Interviewer: What surface of the target does the binder cover?

Designer: A mostly helical face of a DUF4878 domain-containing protein from Campylobacterota, where hydrophobic side chains lie among charged ones. The binder is a nanobody.

Interviewer: Here is the target sequence: MPTREPQDIVAAYYQALYAGDLAEVKKLMKRESYFMTLESFGLRLALKDPLFRSQLKEIENPETLKEVETKLSGELASRRKNPQIEITSADLNGPGRQTVHFKEDGREKVLYFSKEDEGWKINYYAGRKVSATE

And the starting nanobody: EVQLVESGGGLVQPGGSLRLSCAASGFTFGLYIMSWVRQAPGKGLEWVSYIDGIIGEINYADSVKGRFTISRDNSKNTLYLQMNSLRAEDTASYYCARFRFYLSGQTVWGQGTLVTVSS

Backbone model:
């Protein structure tokens, strides 16, 4: 099966995200990282809308997830963003772990990747140092 | 254990500035929404600002917008609040809070740091 390298996934992620193509975003990420991403983009709405806030708490429920995805897909696309992505490095950090450093419209960013059966996926836990207890 | 420790409070004259810090430990700091919440003497809690760790989104209460700046340094597990043009009504205990909806356990609070703005 063809797999993308992490540096190519960064560009695909931003393209899909701001197209509102959350089905593609979901494929590029570990499940838990995907849920965190939806929550972060939905935070402003969740603070003002108690129903949406409840939906985020129940995001593991498939019907609730579809409702969250529909609302955020439209909102993300309405932002009309097309950020310029410039990869600055892609570093192996151990077996099945990579870190990609890049710029989003000139701003320094980093994404972490773990290698899964289906290929590399964005995984917020893959490169971050964890405090002694999680 | 999860810990949040605020510092930087004190007595300051109106128009002055203070920088609050919140040292975090016991969790993956960069994955959480971090916020500042304040409580004036004899009053309820008032949300001040948040910063999200995933996308970096920042927001402020209208009462502090333009005067306060929230920031974080994930390499040091530290949250900051720069407070400028301080007013008497900013007098409060300021609390650092850790928050997420999906991965929610209990919201974690620090012990607070007192800011007093008076002549």
């Amino acid at each position: 099966m063809p797999t993308r390298e992490p540096q190519d996934i960064v560009a695909a992620y931003y393209q899909a995200l701001y197209a509102g193509d959350l089905a593609e975003v979901k494929k590029l990420m570990k499940r838990e990282s995907y849920f965190m991403t939806l929550e972060s983009f939905g935070l402003r709405l969740a603070l003002k809308d108690p129903l949406f806030r409840s939906q985020l708490k129940e995001i593991e429920n498939p019907e609730t997830l579809k409702e969250v995805e529909t609302k955020l897909s439209g909102e993300l696309a309405s932002r009309r963003k097309n950020p310029q992505i410039e990869i600055t490095s892609a570093d192996l950090n151990g077996p099945g772990r990579q870190t990609v450093h890049f710029k989003e419209d000139g701003r320094e960013k980093v994404l972490y990747f773990s290698k899964e059966d289906e290929g590399w996926k964005i995984n917020y836990y893959a490169g971050r140092k964890v405090s002694a207890t999680e | 254990e999860v810990q949040l420790v605020e510092s930087g409070g004190g007595l300051v004259q109106p128009g002055g500035s203070l920088r609050l810090s919140c040292a975090a430990s016991g969790f993956t700091f960069g994955l959480y929404i971090m916020s500042w919440v304040r409580q004036a003497p004899g009053k309820g809690l008032e949300w001040v600002s948040y910063i999200d760790g995933i996308i970096g989104e920042i927001n402020y209460a209208d009462s502090v917008k333009g005067r306060f700046t929230i920031s974080r340094d994930n390499s040091k597990n530290t949250l900051y609040l720069q407070m400028n043009s301080l007013r008497a009504e900013d007098t409060a205990s300021y609390y650092c809070a850790r928050f997420r909806f999906y991965l929610s356990g209990q919201t974690v609070w620090g012990q607070g740091t007192l800011v007093t703005v008076s002549s």

How do they meet?

Designer: All structures and binding effects here are computed, not measured. Numbering is sequential along each chain, without an antibody scheme, and residues are the binder's unless I call them the target's.

In CDR1, L31 rests against target M36, Y124 and Y125. CDR2 covers the region around target S40, F41 and L43. In CDR3, R100, F101 and Y102 converge on target E39.

Interviewer: We begin with R100M+Y102N. In the model, does it tighten or loosen the complex?

Designer: It loosens the modelled complex greatly. R100 has a salt bridge to target E39, and Y102 lies against target F35 and I59. The variant loses both charge and ring, and cannot be placed reliably, so its contacts are unknown. The starting sequence remains the working design.

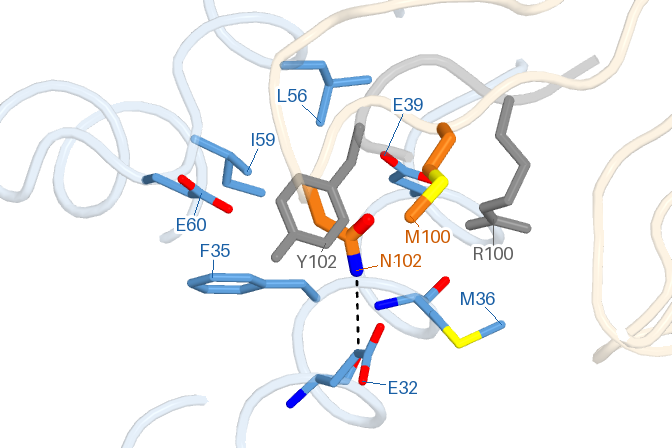
R100M+Y102N near target F35, E39 and I59, with old side chains gray, new ones orange and target residues blue. These views use one predicted model apiece and draw its polar contacts as dashes; only those that persist from model to model count as bonds in the text.

Interviewer: If F99L+Q106K were built, would it beat the working design at binding?

Designer: Most likely, yes, by the prediction, and both edits carry forward. Neither CDR3 position touches the target steadily, before or after. Elsewhere, I33 gains contact with target E39, while R100 and F101 lose some packing. The loop may settle differently, but the contacts don't explain the gain.

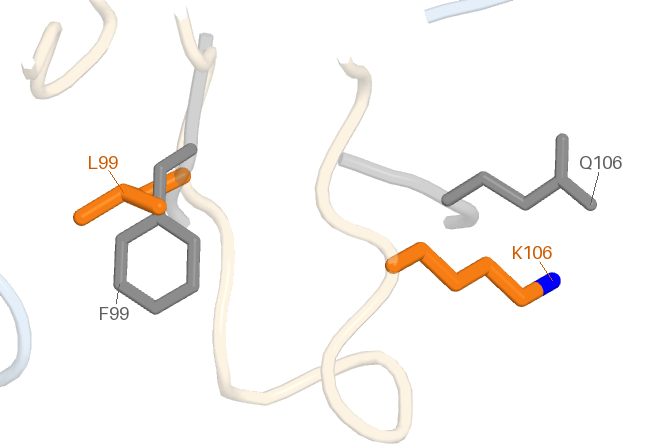
F99L+Q106K, with no target residue close enough to draw.

Interviewer: Should Y32N+Y102N be considered a downgrade?

Designer: Yes, a large predicted downgrade. Y32 only grazes the target, whereas Y102 hydrogen-bonds to target E32 and lies against target F35, M36 and I59. Asparagine keeps only the contact with target I59. Losing that broad ring is the likelier cause, though Y32N may contribute.

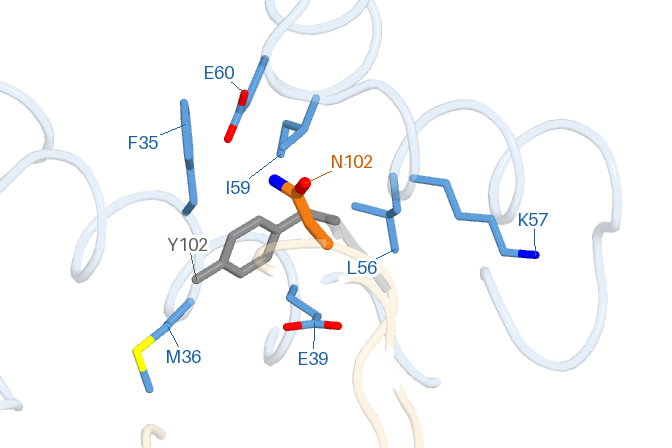
Y102N beside target F35, M36 and I59.

Interviewer: Does G56D+L103G show enhanced affinity?

Designer: Yes, predicted affinity is enhanced, and both edits join the working design. In CDR2, G56 has no steady contact, but aspartate forms a salt bridge with K109 on a target strand. L103G gives up packing against target E60. The new charge pair may help, as may removing a greasy side chain from beside an acid.

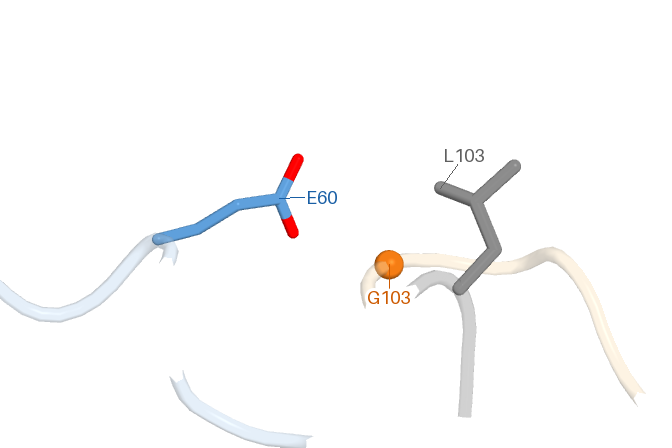
L103G next to target E60.

Interviewer: If we make T28F+I55W, do we lose affinity?

Designer: Yes, predicted affinity falls. T28F trades hydrogen bonds with target E134 for packing against target G127 and R128. I55 sits on target S40 and F41, while tryptophan spreads to target Y13, Y14, L111 and Y124. Neighbouring I54 loses target S40, so the extra bulk may disturb CDR2 despite its wider reach.

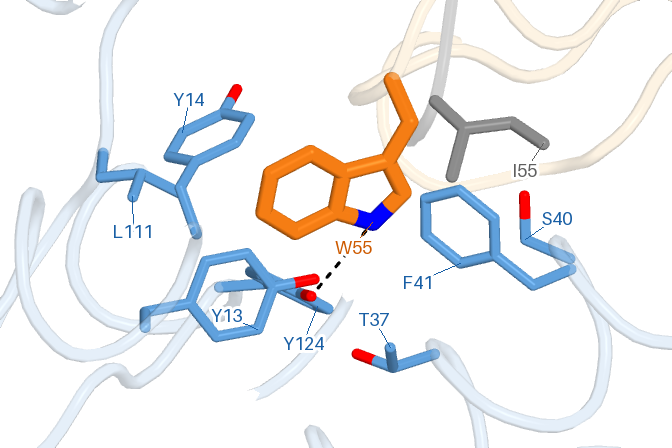
I55W among target Y13, Y14, F41, L111 and Y124.

Interviewer: Would you expect F27Q+R100H to destabilise the complex?

Designer: Yes, I expect it is destabilised. The salt bridge from R100 to target E39 becomes a hydrogen bond, and F27Q removes a faint contact with the target's tail. Histidine, shorter and mostly neutral, is probably a poorer partner for glutamate.

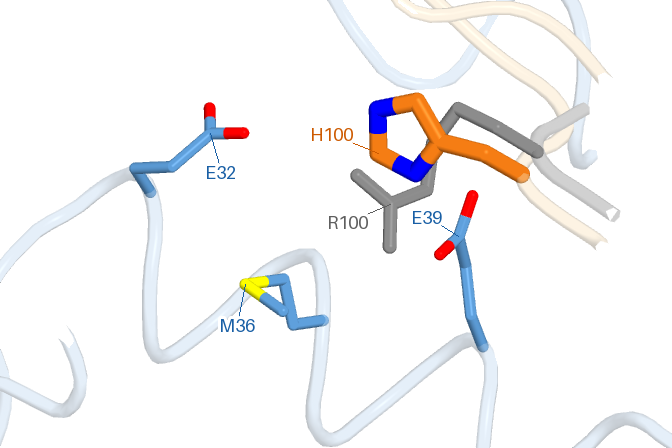
R100H with target E32, M36 and E39.

Interviewer: Does I33V+I54M tighten or loosen the modelled complex?

Designer: It loosens it considerably in the model. The shorter V33 keeps target L43 but loses target E39. M54 keeps target Y124 but exchanges target S40 for T37, and D56 ends up near a like charge, target E104. The isoleucines may supply a shape that even similar hydrophobic residues miss, although their roles aren't separated.

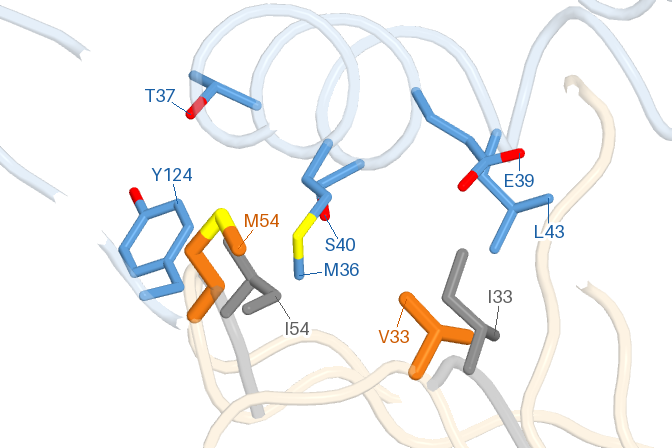
I33V+I54M facing target T37, E39, S40, L43 and Y124.

Interviewer: Would R100I+Y102L, once built, outbind the working design?

Designer: Probably not; it is predicted to fall far short. I100 merely brushes target E39, with no salt bridge. L102 still meets target F35 and I59 but lacks tyrosine's hydrogen bond to target E32. Hydrocarbon alone seems a poor match for this acidic patch.

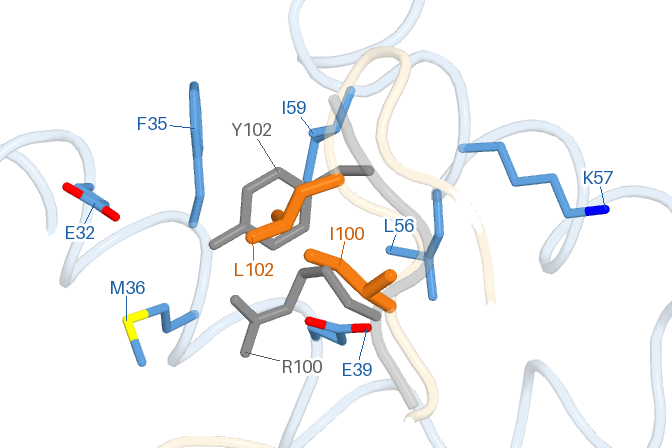
R100I+Y102L near target E32, F35, E39 and I59.

Interviewer: Should we regard Y50R+I54M as a downgrade?

Designer: Yes, a severe one in the prediction. Y50 covers target L43 and L47, and I54 meets target S40 and Y124. No dependable arrangement emerges for the variant. A charge against leucines is plausibly costly, but I54M also appeared in an earlier large loss.

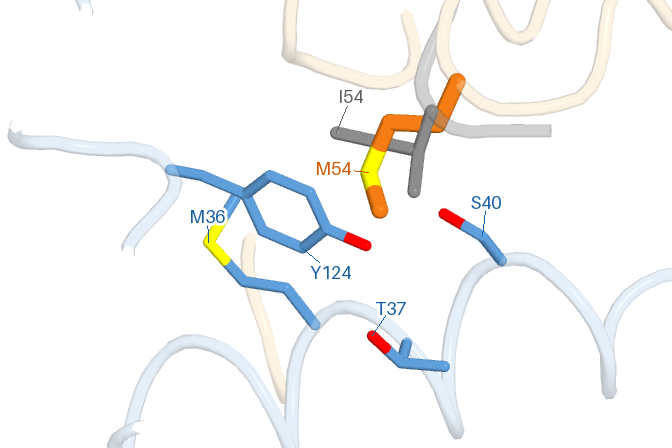
I54M beside target M36, T37, S40 and Y124.

Interviewer: Is affinity enhanced with T28P+S104G?

Designer: No, predicted affinity is comparable, so the working design stays. Proline drops the hydrogen bonds from T28 to target E134 and just skims target Y125. Position 104 goes from no steady contact to grazing target K57. The bonds to the target's tail therefore look dispensable.

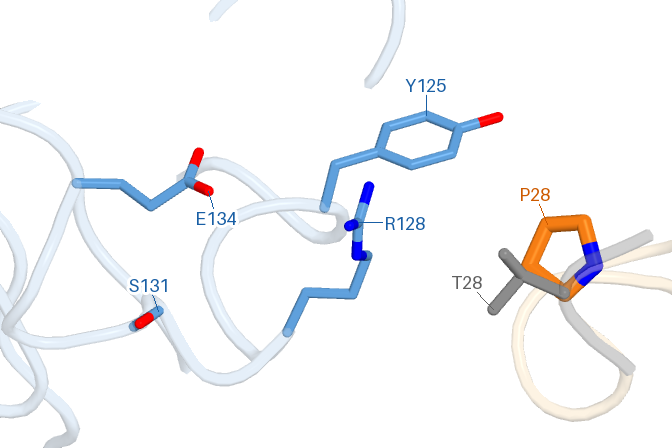
T28P near target Y125, R128 and E134.

Interviewer: Does making L31F+F101W cost us affinity?

Designer: Yes, computed affinity drops. F31 keeps target Y124 and gains target Y112, but loses target M36 and Y125. W101 retains the backbone hydrogen bond to target E39, yet shifts from target L56 and K57 toward A46 and L47. Either larger side chain may fit its site less well.

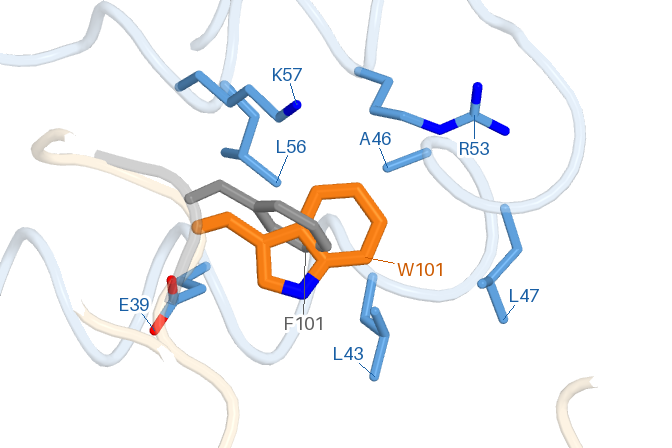
F101W among target E39, A46, L47, L56 and K57.

Interviewer: Is Y50Q+E57Q likely to destabilise the complex?

Designer: Yes, strong destabilisation is predicted. Q50 still reaches target L43 but not target L47. Q57 loses the salt bridge to target R44 and only brushes target K81, and the whole binder shifts. The ring, the charge or both may help seat CDR2.

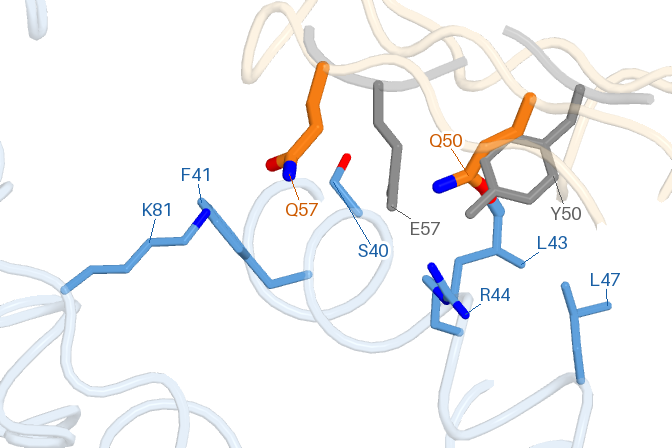
Y50Q+E57Q with target L43, R44, L47 and K81.

Interviewer: In the model, is the complex tighter or looser with R100V+G103L?

Designer: The modelled complex is much looser. Valine cannot replace the salt bridge to target E39, and the restored L103 makes only glancing contact with target E32 and E60. The lost charge is a likely cause, but this round also reverses an edit from a favourable pair.

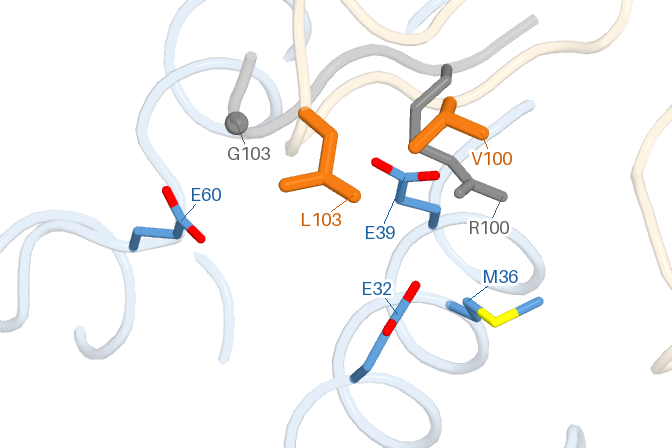
R100V+G103L near target E32, E39 and E60.

Interviewer: Suppose R100G+K106Q were built. Would it beat the working design?

Designer: Probably not; its predicted binding is far weaker. G100 has no steady contact where arginine paired with target E39, and F101 slips off target L43. Position 106 has no steady contact either way. Besides removing the charge, glycine may make CDR3 too flexible.

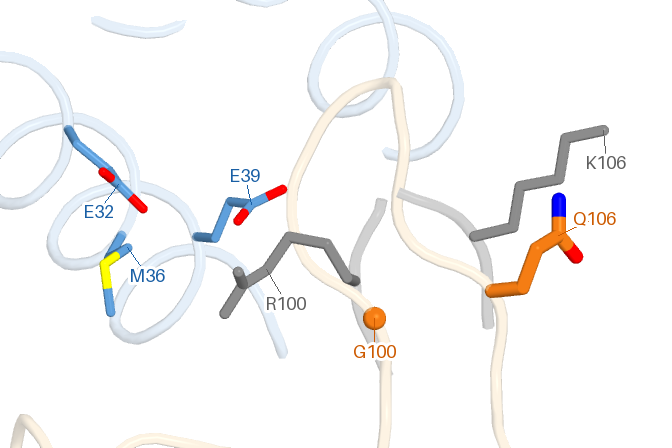
R100G+K106Q with target E32, M36 and E39.

Interviewer: Would you count D52N+G53P as a downgrade?

Designer: No, a predicted upgrade, and both edits enter the working design. D52 hydrogen-bonds to target S40. Asparagine keeps that bond, packs against the serine and adds a bond to its backbone, plausibly because an amide can donate as well as accept. Position 53 has no steady contact before or after, but proline may stiffen CDR2, so the credit is undecided.

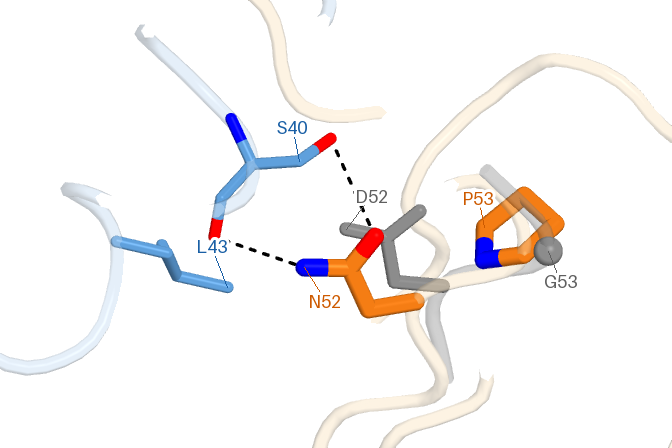
D52N+G53P beside target S40 and L43.

Interviewer: Does R100I+Y102H improve on the working design's affinity?

Designer: No, predicted affinity is sharply diminished. R100 now forms salt bridges with target E32 and E39, and isoleucine loses both. H102 preserves much of tyrosine's packing and hydrogen-bonds to both acids, which points toward the missing arginine as the main cost.

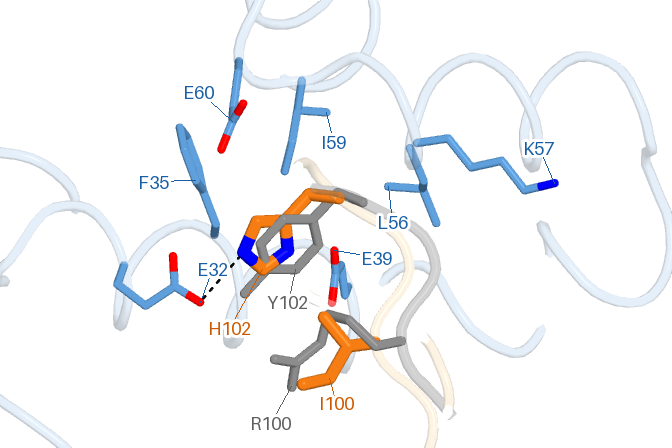
R100I+Y102H facing target E32, F35, E39 and I59.

Interviewer: If we make L99V+F101V, is affinity lost?

Designer: No, predicted affinity is about the same, and the working design stays. Position 99 hardly meets the target in either form. V101 gives up target L43 and R53 but picks up target K57, keeping target L56 and the backbone hydrogen bond to target E39. That bond may matter more than the ring.

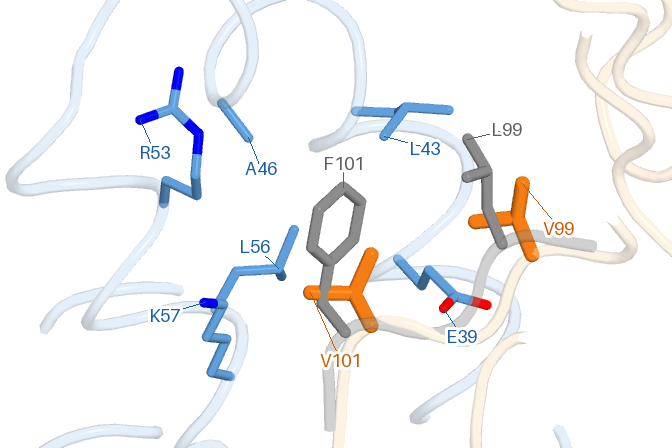
L99V+F101V near target E39, L43, L56 and K57.

Interviewer: Which design is best overall?

Designer: The one combining F99L+Q106K, G56D+L103G and D52N+G53P. It is predicted to bind far better than the start, with a confidently modelled interface.

Its sequence is: EVQLVESGGGLVQPGGSLRLSCAASGFTFGLYIMSWVRQAPGKGLEWVSYINPIIDEINYADSVKGRFTISRDNSKNTLYLQMNSLRAEDTASYYCARLRFYGSGKTVWGQGTLVTVSS

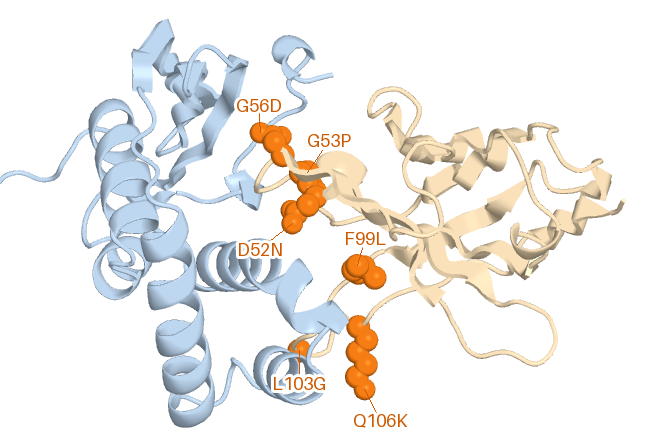
The final complex, with the target pale blue, the binder pale orange and side chains that differ from the start as orange spheres.

Interviewer: So what does this target want from a binder?

Designer: The edits all come in pairs, so single-position lessons are inferences. The predictions most consistently favour arginine at 100, facing target E32 and E39; every round replacing it falls behind. They also favour tyrosine at 102, combining a hydrogen bond to target E32 with packing against target F35 and I59. Position 101 offers its backbone to target E39 and appears to accept a smaller hydrophobic side chain.

In CDR2, they favour an aromatic Y50 over target L43 and L47, the amide of N52 at target S40 with proline next door, and isoleucines at 54 and 55. An acid at 56 suits target K109, in a design that also has glycine at 103. In CDR1, the aliphatic L31 and I33 cover target Y124 and L43, respectively.

The predictions disfavour pairs that strip the charge from 100 or 57, replace tyrosine at 50 or 102, reshape 33 and 54, or enlarge 31, 55 or 101. On this surface, matched charge and shape appear to matter more than touching additional residues.